The target was mycoredoxin.

Target sequence: MDYTPAAGTITMFSTSWCGYCRRLKSQLDAQGIGYQEINIEEVEGTAELVASLNGGNQTVPTVIFPDGSTATNPSVSEVKARVAA

Starting minibinder sequence: SLKNMTKKEALKYIKEKYPEYWEEIRKAIREGKEMAFMNAAQKVLLKDPELRKVAAEYFDDMDDVKEALDELEAQ

Folding the sequences together gives this model.
């Protein structure tokens, strides 16, 4: 139930058909930034969690940073800056 | 089939098959509201398993989607 990632990584909520998720993963791979991917169609309760972070919408990608803060559809630059916190 | 569509053809498919969601999608694209577009497109994808199989190829960049809408509406 606690999805907070280890320092230097992020948790990313996704679906298998999410184009923005696929693009962000490709950019993270290129930057060598590690991530834990959680598919909200596969993990019970995570679709509701994502909706609670997005005003009722199950918007993906949604990211949790090591400090527990979140962002919806962040740029790779934003992820890079915040993953170090 | 839904394979090999251009982004314009994908938008046309949505407009014709899902008119009930089309204005929400179109408005989000025209206003440049990426999250609104992502949320509206998800509603269509939840109803269309065949579109889901190819969706990641079409809807990953707001600038590309806007260009496709411009092309569709220029006809």
């Amino acid at each position: 139930m606690d999805y907070t990632p280890a320092a230097g990584t992020i948790t990313m909520f996704s679906t298998s058909w999410c184009g923005y998720c696929r693009r962000l993963k490709s950019q993270l791979d290129a930057q060598g930034i590690g991530y834990q991917e959680i598919n909200i169609e596969e993990v019970e309760g995570t679709a509701e969690l994502v909706a609670s972070l997005n005003g009722g919408n199950q918007t993906v990608p949604t990211v949790i940073f090591p400090d527990g803060s979140t962002a919806t559809n962040p740029s790779v630059s934003e992820v890079k800056a915040r993953v170090a916190a | 089939s839904l394979k090999n569509m251009t982004k314009k053809e994908a938008l046309k498919y949505i407009k014709e098959k899902y008119p009930e969601y089309w204005e929400e999608i179109r408005k989000a694209i025209r206003e440049g509201k990426e999250m609104a577009f992502m949320n509206a497109a998800q509603k269509v994808l939840l109803k269309d398993p065949e579109l889901r199989k190819v969706a990641a190829e079409y809807f990953d960049d707001m600038d590309d989607v806007k260009e496709a809408l411009d092309e569709l509406e220029a006809q």

All structures and changes in binding described here were predicted by computation, and none was observed experimentally.

## Candidate 1

The combination p.Gln42Glu + p.Leu46Glu + p.Asp61Gly was predicted to be harmful, and the starting design remained the incumbent. Binder Gln42 and Leu46, in helix 3, had rested against target Trp17, while binder loop residue Asp61 formed a salt bridge with target Arg23. The candidate could not be placed reliably on the target. Putting charges beside an indole ring and removing an ion pair were both plausible costs.

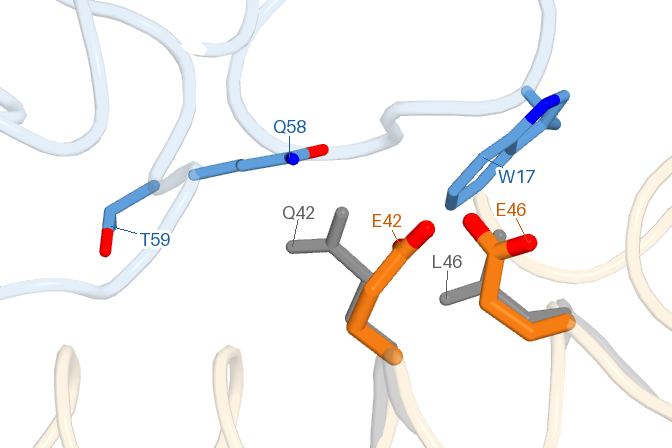
Mutations p.Gln42Glu + p.Leu46Glu overlaid on the earlier pose near target Trp17, Gln58 and Thr59, with old side chains gray, new ones orange and target residues blue. These views use one predicted model apiece and draw its polar contacts as dashes; the text follows the consensus of the predictions, so the two can differ.

## Candidate 2

Introducing p.Met38Leu + p.Asn39His + p.Ala41Val + p.Met62Tyr was predicted to be helpful, and all four mutations entered the incumbent. In binder helix 3, Leu38 kept methionine's packing against target Tyr20 and Asn73 and added Thr59. Binder His39 preserved the hydrogen bond to target Thr59 and extended its packing from Asn57 to Asn54 and Thr59. Binder Val41 made no lasting target contact, and Tyr62 retained a backbone hydrogen bond to target Tyr20. Broader packing may have outweighed binder Glu34's lost hydrogen bonds to target Tyr20 and Asn73, though no mutation was isolated.

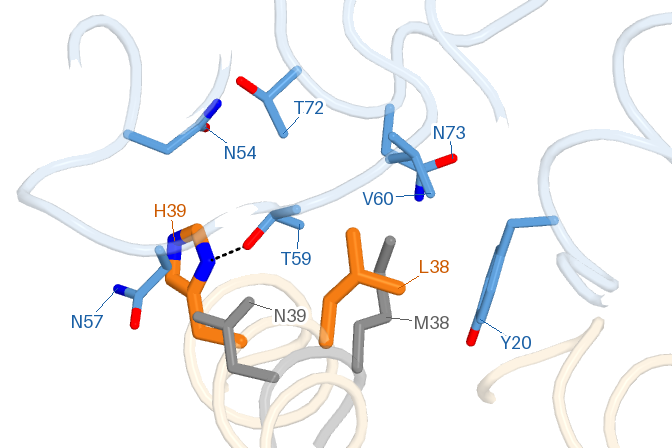
Mutations p.Met38Leu + p.Asn39His with target Tyr20, Asn54, Asn57, Thr59 and Asn73.

## Candidate 3

The set p.Ile25Phe + p.Lys27Arg + p.Leu38Met was predicted to be harmful and was dropped. Binder positions 25 and 27, in helix 2, had no steady target contact before or after, and Met38 met the same partners as leucine. Binder Phe37 gained packing against target Tyr20, while His39 lost target Asn54. This exchange did not clearly explain the decline.

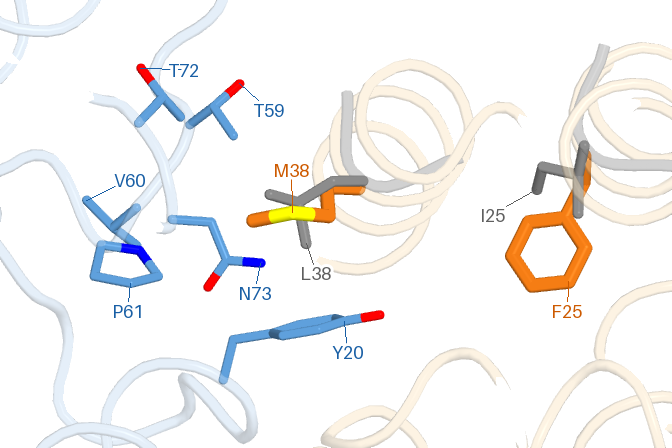
Mutations p.Leu38Met + p.Ile25Phe, with target Tyr20, Thr59 and Asn73.

## Candidate 4

With p.Leu38Met + p.Lys53Glu + p.Ala55Tyr, the predicted effect was harmful, so the incumbent stood. Binder Met38 kept leucine's partners, and position 53 remained out of contact. In helix 4, binder Ala55 had grazed target Trp17, whereas tyrosine packed against Cys18 and hydrogen-bonded to the Gly19 backbone. However, binder Gln42 lost its hold on target Gln58, and Ala56 lost its backbone hydrogen bond to target Arg22. The new contacts may not have repaid those losses.

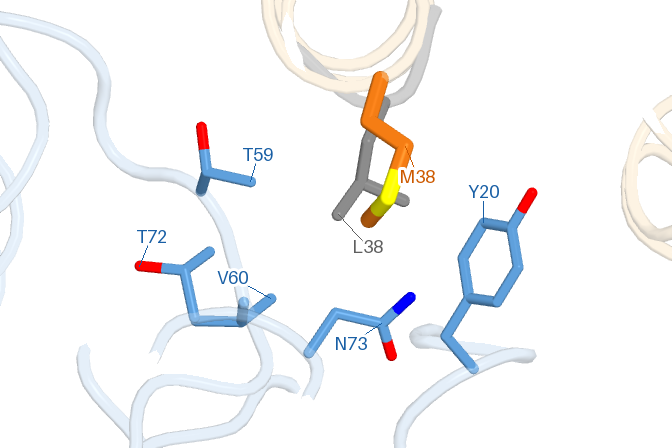
Mutation p.Leu38Met with target Tyr20, Thr59 and Asn73.

## Candidate 5

Together, p.Lys17Asn + p.Lys27Arg + p.His39Asn + p.Tyr62Met were predicted to be harmful and were not kept. Binder positions 17 and 27 made no steady target contact, and Met62 preserved the backbone bond to target Tyr20. Binder Asn39 still hydrogen-bonded to target Thr59 but lacked histidine's packing against Asn54, Asn57 and Thr59. The decline came despite binder Glu34 regaining target Tyr20 and Asn73, suggesting that the imidazole ring offered useful surface beyond its hydrogen bond.

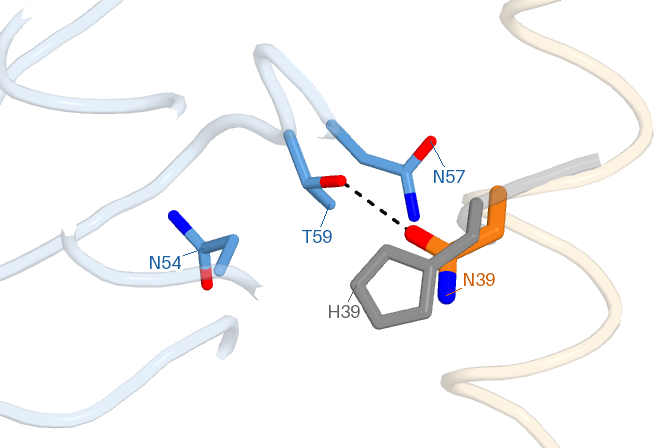
Mutation p.His39Asn with target Asn54, Asn57 and Thr59.

## Candidate 6

The mutations p.Glu57Lys + p.Asp61Glu + p.Tyr62Ala were predicted to be very harmful and were discarded. Binder Glu57 had brushed target Arg22, Asp61 had paired with Arg23, and Tyr62 had bonded through its backbone to Tyr20. No dependable binding mode emerged. Lysine may have been repelled by the target's arginines, or the longer acid and truncated ring may have unsettled the start of binder helix 5.

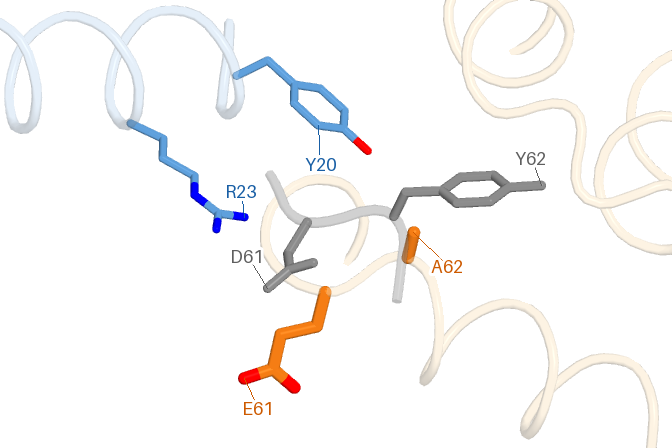
Mutations p.Asp61Glu + p.Tyr62Ala with target Tyr20 and Arg23.

## Candidate 7

For p.Lys43Asp + p.Leu45Gln + p.Arg52Lys + p.Ala56Arg, the prediction was strongly harmful, leaving the incumbent unchanged. Binder Leu45 and Arg52 had packed against target Trp17, Lys43 had skimmed Asn57, and the Ala56 backbone had bonded to Arg22. The candidate's placement was uncertain. Glutamine and lysine probably suited the indole less than leucine and a flat guanidinium group, while binder Arg56 put like charge near target Arg22.

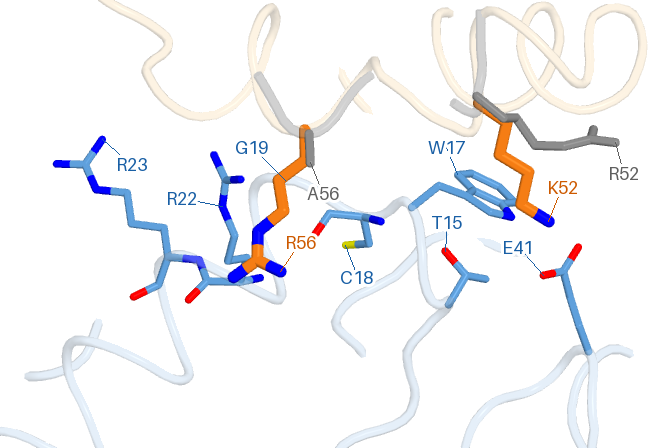
Mutations p.Ala56Arg + p.Arg52Lys overlaid on the earlier pose near target Trp17, Arg22 and Glu41.

## Candidate 8

Combining p.Arg52Ala + p.Glu57Ala + p.Phe59Tyr + p.Asp60Gln was predicted to be very harmful, and none was retained. Binder Arg52 had covered target Trp17 and Asp60 had rested on Gly19. Binder Glu57 had lightly touched target Arg22, as Phe59 had Gly19 and Tyr20. Without a reliable complex, the likely explanations were lost tryptophan packing and the removal of acids near the target's arginines.

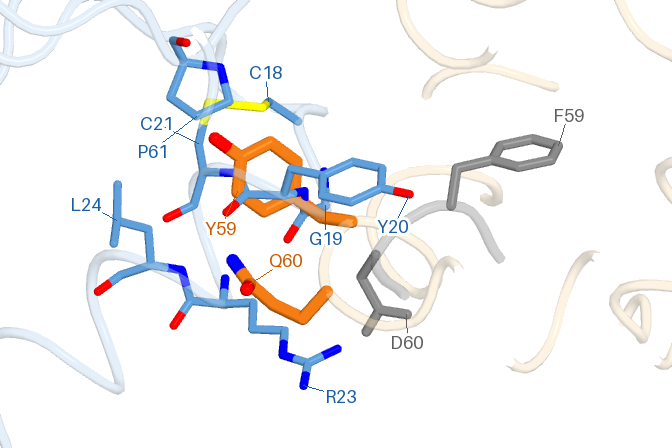
Mutations p.Asp60Gln + p.Phe59Tyr overlaid on the earlier pose near target Gly19, Tyr20 and Arg23.

## Candidate 9

The set p.Glu34Pro + p.Leu38Gln + p.Leu45Asn + p.Ala55Tyr was also predicted to be very harmful and was rejected. Binder Leu38 and Leu45 had supplied nonpolar packing against target Tyr20 and Trp17, respectively, while Glu34 and Ala55 made only glancing contact. No trustworthy arrangement was found. Polar amides probably served those aromatic rings poorly, and proline may have altered binder helix 3.

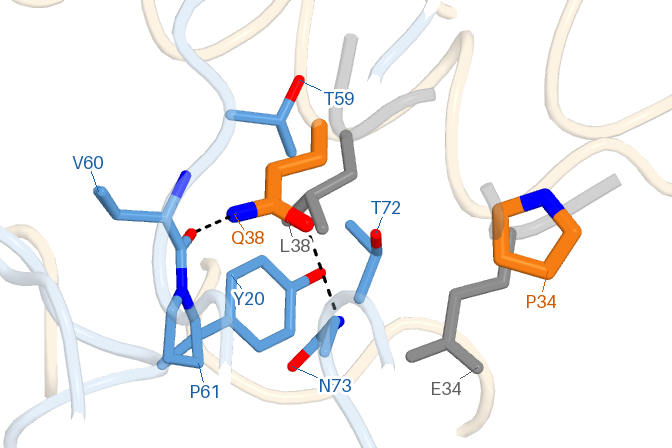
Mutations p.Leu38Gln + p.Glu34Pro with target Tyr20, Thr59 and Asn73.

## Candidate 10

A strongly harmful effect was predicted for p.Leu38His + p.Leu45Gly + p.Ala56Asn, so the incumbent stayed. The binder's leucines had packed against target Tyr20 and Trp17, and its Ala56 backbone had bonded to Arg22. The new interface could not be resolved. Histidine was more polar than leucine, and glycine both removed a packing side chain and risked loosening helix 3.

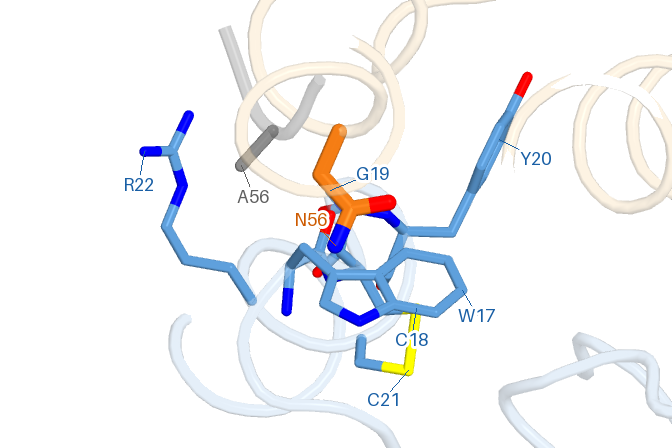
Mutation p.Ala56Asn overlaid on the earlier pose near target Trp17, Gly19 and Arg22.

## Candidate 11

The changes p.Glu34Asp + p.Leu38Phe + p.Asp60Glu were predicted to be very harmful and were abandoned. Binder Glu34 had grazed target Tyr20 and Asn73, Leu38 had fitted against those residues and Thr59, and Asp60 had lain on Gly19. Although charge and hydrophobic character were conserved, the candidate found no convincing orientation. Shape may have mattered, with phenylalanine too bulky or the acids of unsuitable length.

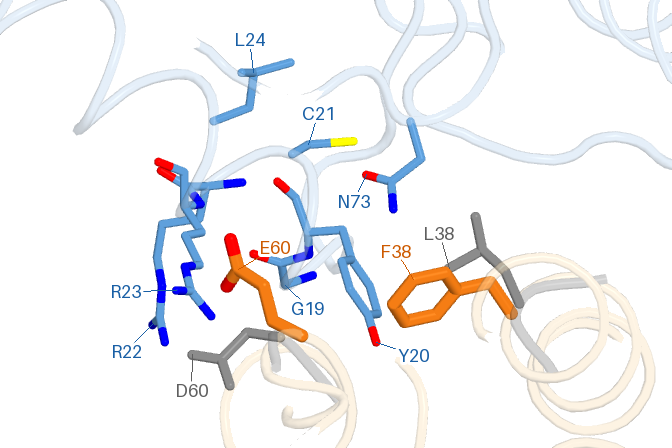
Mutations p.Leu38Phe + p.Asp60Glu overlaid on the earlier pose near target Gly19, Tyr20, Arg22 and Asn73.

## Candidate 12

Making p.Ala55Gly + p.Ala56Glu + p.Tyr62Phe was predicted to be harmful, and the incumbent held. Binder Glu56 replaced a backbone hydrogen bond to target Arg22 with packing and a salt bridge. Binder Gly55 still skimmed target Trp17, Phe62 kept the backbone bond to Tyr20, and Glu34 regained that tyrosine. These favorable-looking contacts did not explain the result, though glycine might have weakened binder helix 4.

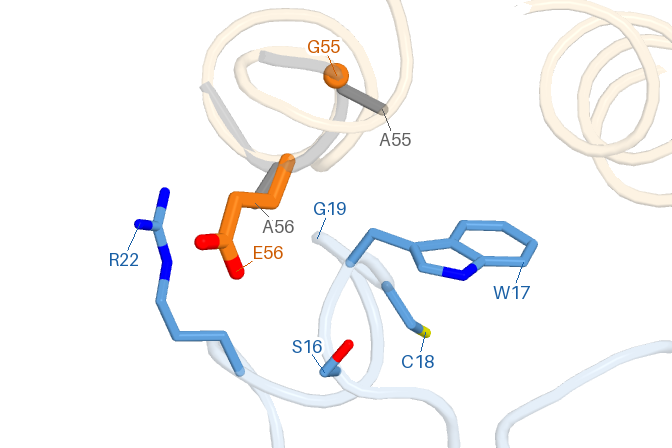
Mutations p.Ala56Glu + p.Ala55Gly with target Trp17, Gly19 and Arg22.

## Candidate 13

The combination p.Glu34Asn + p.Ala55Val + p.Asp60Val + p.Tyr62Phe was predicted to be very harmful and was set aside. Binder Glu34 and Ala55 had been marginal contacts, while Asp60 packed against target Gly19 and the Tyr62 backbone bonded to Tyr20. The complex was too uncertain to interpret. Since Phe62 had previously preserved that bond, suspicion fell more on the others, particularly a branched, uncharged valine replacing the loop aspartate.

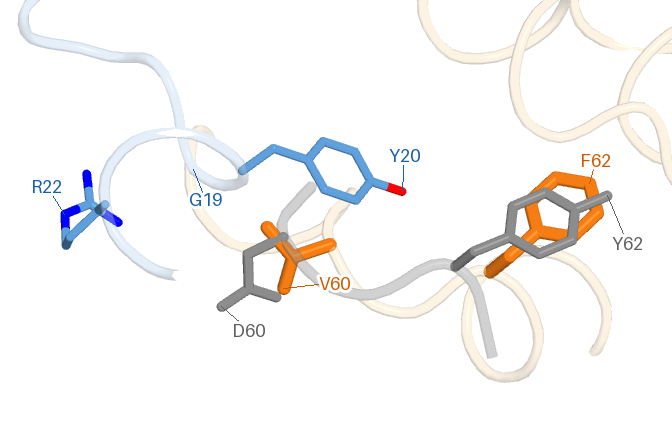
Mutations p.Asp60Val + p.Tyr62Phe with target Gly19, Tyr20 and Arg22.

## Candidate 14

Introducing p.Leu38Met + p.Val44Ala + p.Ala55Tyr was predicted to be very helpful, and this candidate became the incumbent. Binder Met38 kept leucine's partners, while neither Ala44 nor Tyr55 steadily touched the target. Binder Glu34 regained packing and a hydrogen bond with target Tyr20. Binder Gln42 left target Trp17 and moved its hydrogen bond from the Gln58 backbone to that of Val60, and His39 lost target Asn54.

Candidate 4 had shared two of these mutations but carried p.Lys53Glu instead of p.Val44Ala. The contrast suggested that the smaller binder residue 44, the retained Lys53, or both influenced how the helices sat. Direct contacts did not account for so large a gain.

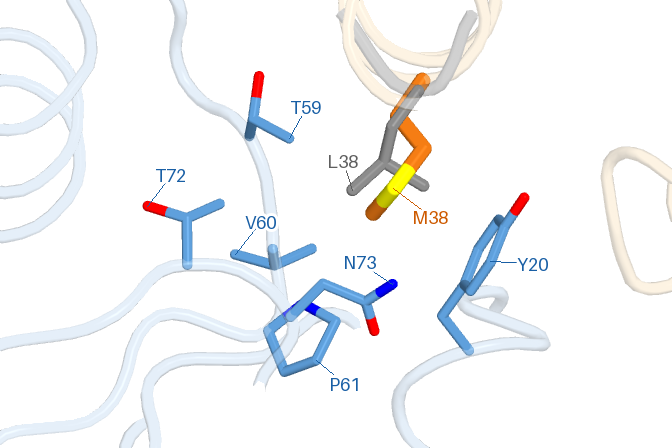
Mutation p.Leu38Met with target Tyr20, Thr59, Val60 and Asn73.

## Candidate 15

The reversions p.His39Asn + p.Tyr55Ala + p.Tyr62Met were predicted to be very harmful and were not adopted. Binder His39 had engaged target Asn57 and Thr59, Tyr62 had bonded through its backbone to Tyr20, and Tyr55 had no steady target partner. The candidate lacked a dependable pose. All three replacements had been tolerated in the starting design, so the rings may have become important in their new surroundings, perhaps partly by supporting the binder's fold.

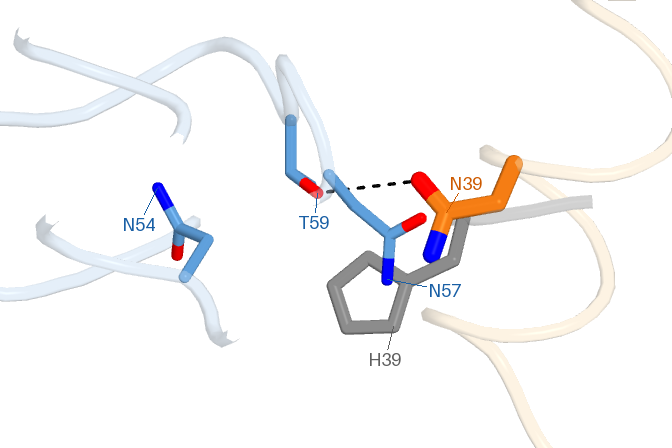
Mutation p.His39Asn with target Asn54, Asn57 and Thr59.

## Candidate 16

With p.Glu34Tyr + p.Met35Phe + p.Asp60His, the predicted outcome was strongly harmful, and the incumbent remained. Binder Glu34 had hydrogen-bonded to target Tyr20, Met35 had packed against Thr72, and Asp60 now had a salt bridge with Arg22. No reliable placement was obtained. Rigid rings may have crowded the start of binder helix 3, and histidine could not supply aspartate's negative charge.

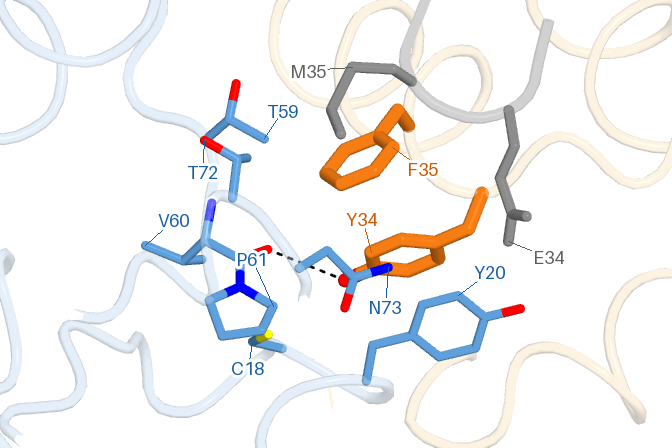
Mutations p.Glu34Tyr + p.Met35Phe with target Tyr20, Thr72 and Asn73.

## Candidate 17

The set p.Trp22Phe + p.Met38Ile + p.Leu46Phe + p.Ala56Gly was predicted to be very harmful and was dropped. Binder Phe46 kept target Trp17 and Gln58, exchanging Glu41 for Thr15 and Ile40. Binder Ile38 lost target Thr59, while Glu34 and Asp61 stopped packing against target Tyr20. Binder position 22 stayed out of contact, Gly56 just reached target Gly19, and Asp60 gained Gly19 and Arg23. Poorer packing around target Tyr20, or a helix loosened by glycine, may have outweighed the additions.

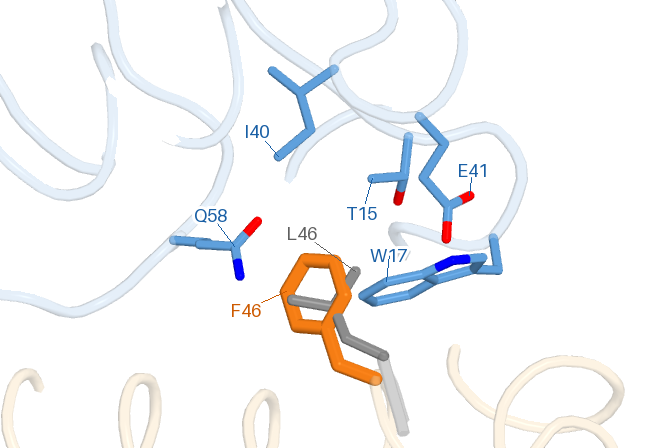
Mutation p.Leu46Phe with target Thr15, Trp17, Ile40, Glu41 and Gln58.

## Candidate 18

The mutations p.Lys3Ser + p.Trp22Tyr + p.Gln75Asp were predicted to be helpful and were carried forward. None of these binder positions, in helix 2 and near the chain ends, steadily contacted the target before or after. Binder Phe37 gained target Tyr20, Gln42 moved from Val60 back to Trp17 and the Gln58 backbone, and Leu46 lost target Glu41. The benefit was presumably indirect, through internal packing or a more negative charge, and could not be assigned to one mutation.

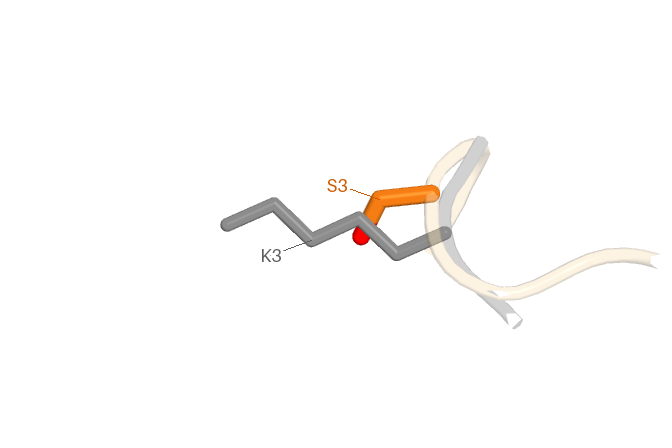
Mutation p.Lys3Ser, with no target residue near enough to be drawn.

## The resulting design

Candidate 18 was the best overall, with a confidently modelled interface and a large predicted improvement over the start.

Final sequence: SLSNMTKKEALKYIKEKYPEYYEEIRKAIREGKEMAFMHAVQKALLKDPELRKVYAEYFDDYDDVKEALDELEAD

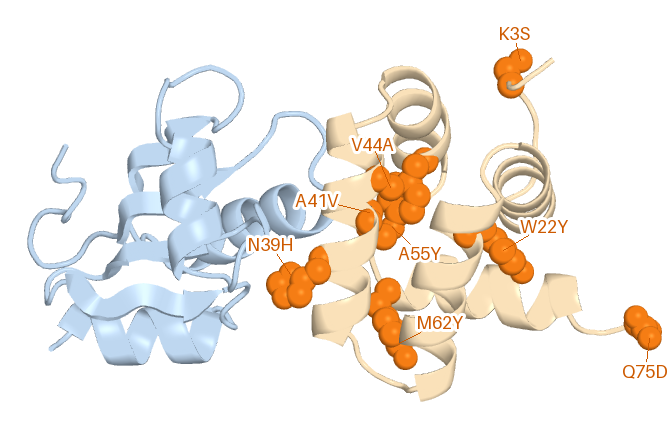
The final complex, with the target pale blue, the binder pale orange and side chains differing from the start as orange spheres.

The predictions favored close packing around the target's two aromatic residues. Target Trp17 was covered by binder Leu45, Leu46, Gln42 and Arg52, the last also pairing with target Glu41. Target Tyr20 was met by binder Phe37 and Met38, with hydrogen bonds from Glu34 and the backbone of Tyr62. Position 38 suited methionine or leucine, and binder Met35 added nonpolar contact with target Thr72.

The polar surfaces favored binder His39 against target Asn57 and Thr59, Gln42 bonding to the target Gln58 backbone, and short acids at binder positions 60 and 61 facing target Arg22 and Arg23. Binder Ala44, Tyr55 and Tyr22 belonged to helpful combinations without steadily touching the target.

Because mutations came in groups, the cautions remained inferences. The predictions disfavored combinations that put polar residues at binder positions 38, 45 or 46, glycine in the interface helices, or aromatic bulk at 34, 35 or 38, and those that replaced Arg52, Asp60 or Asp61. A new contact, even a salt bridge, did not by itself ensure better predicted binding.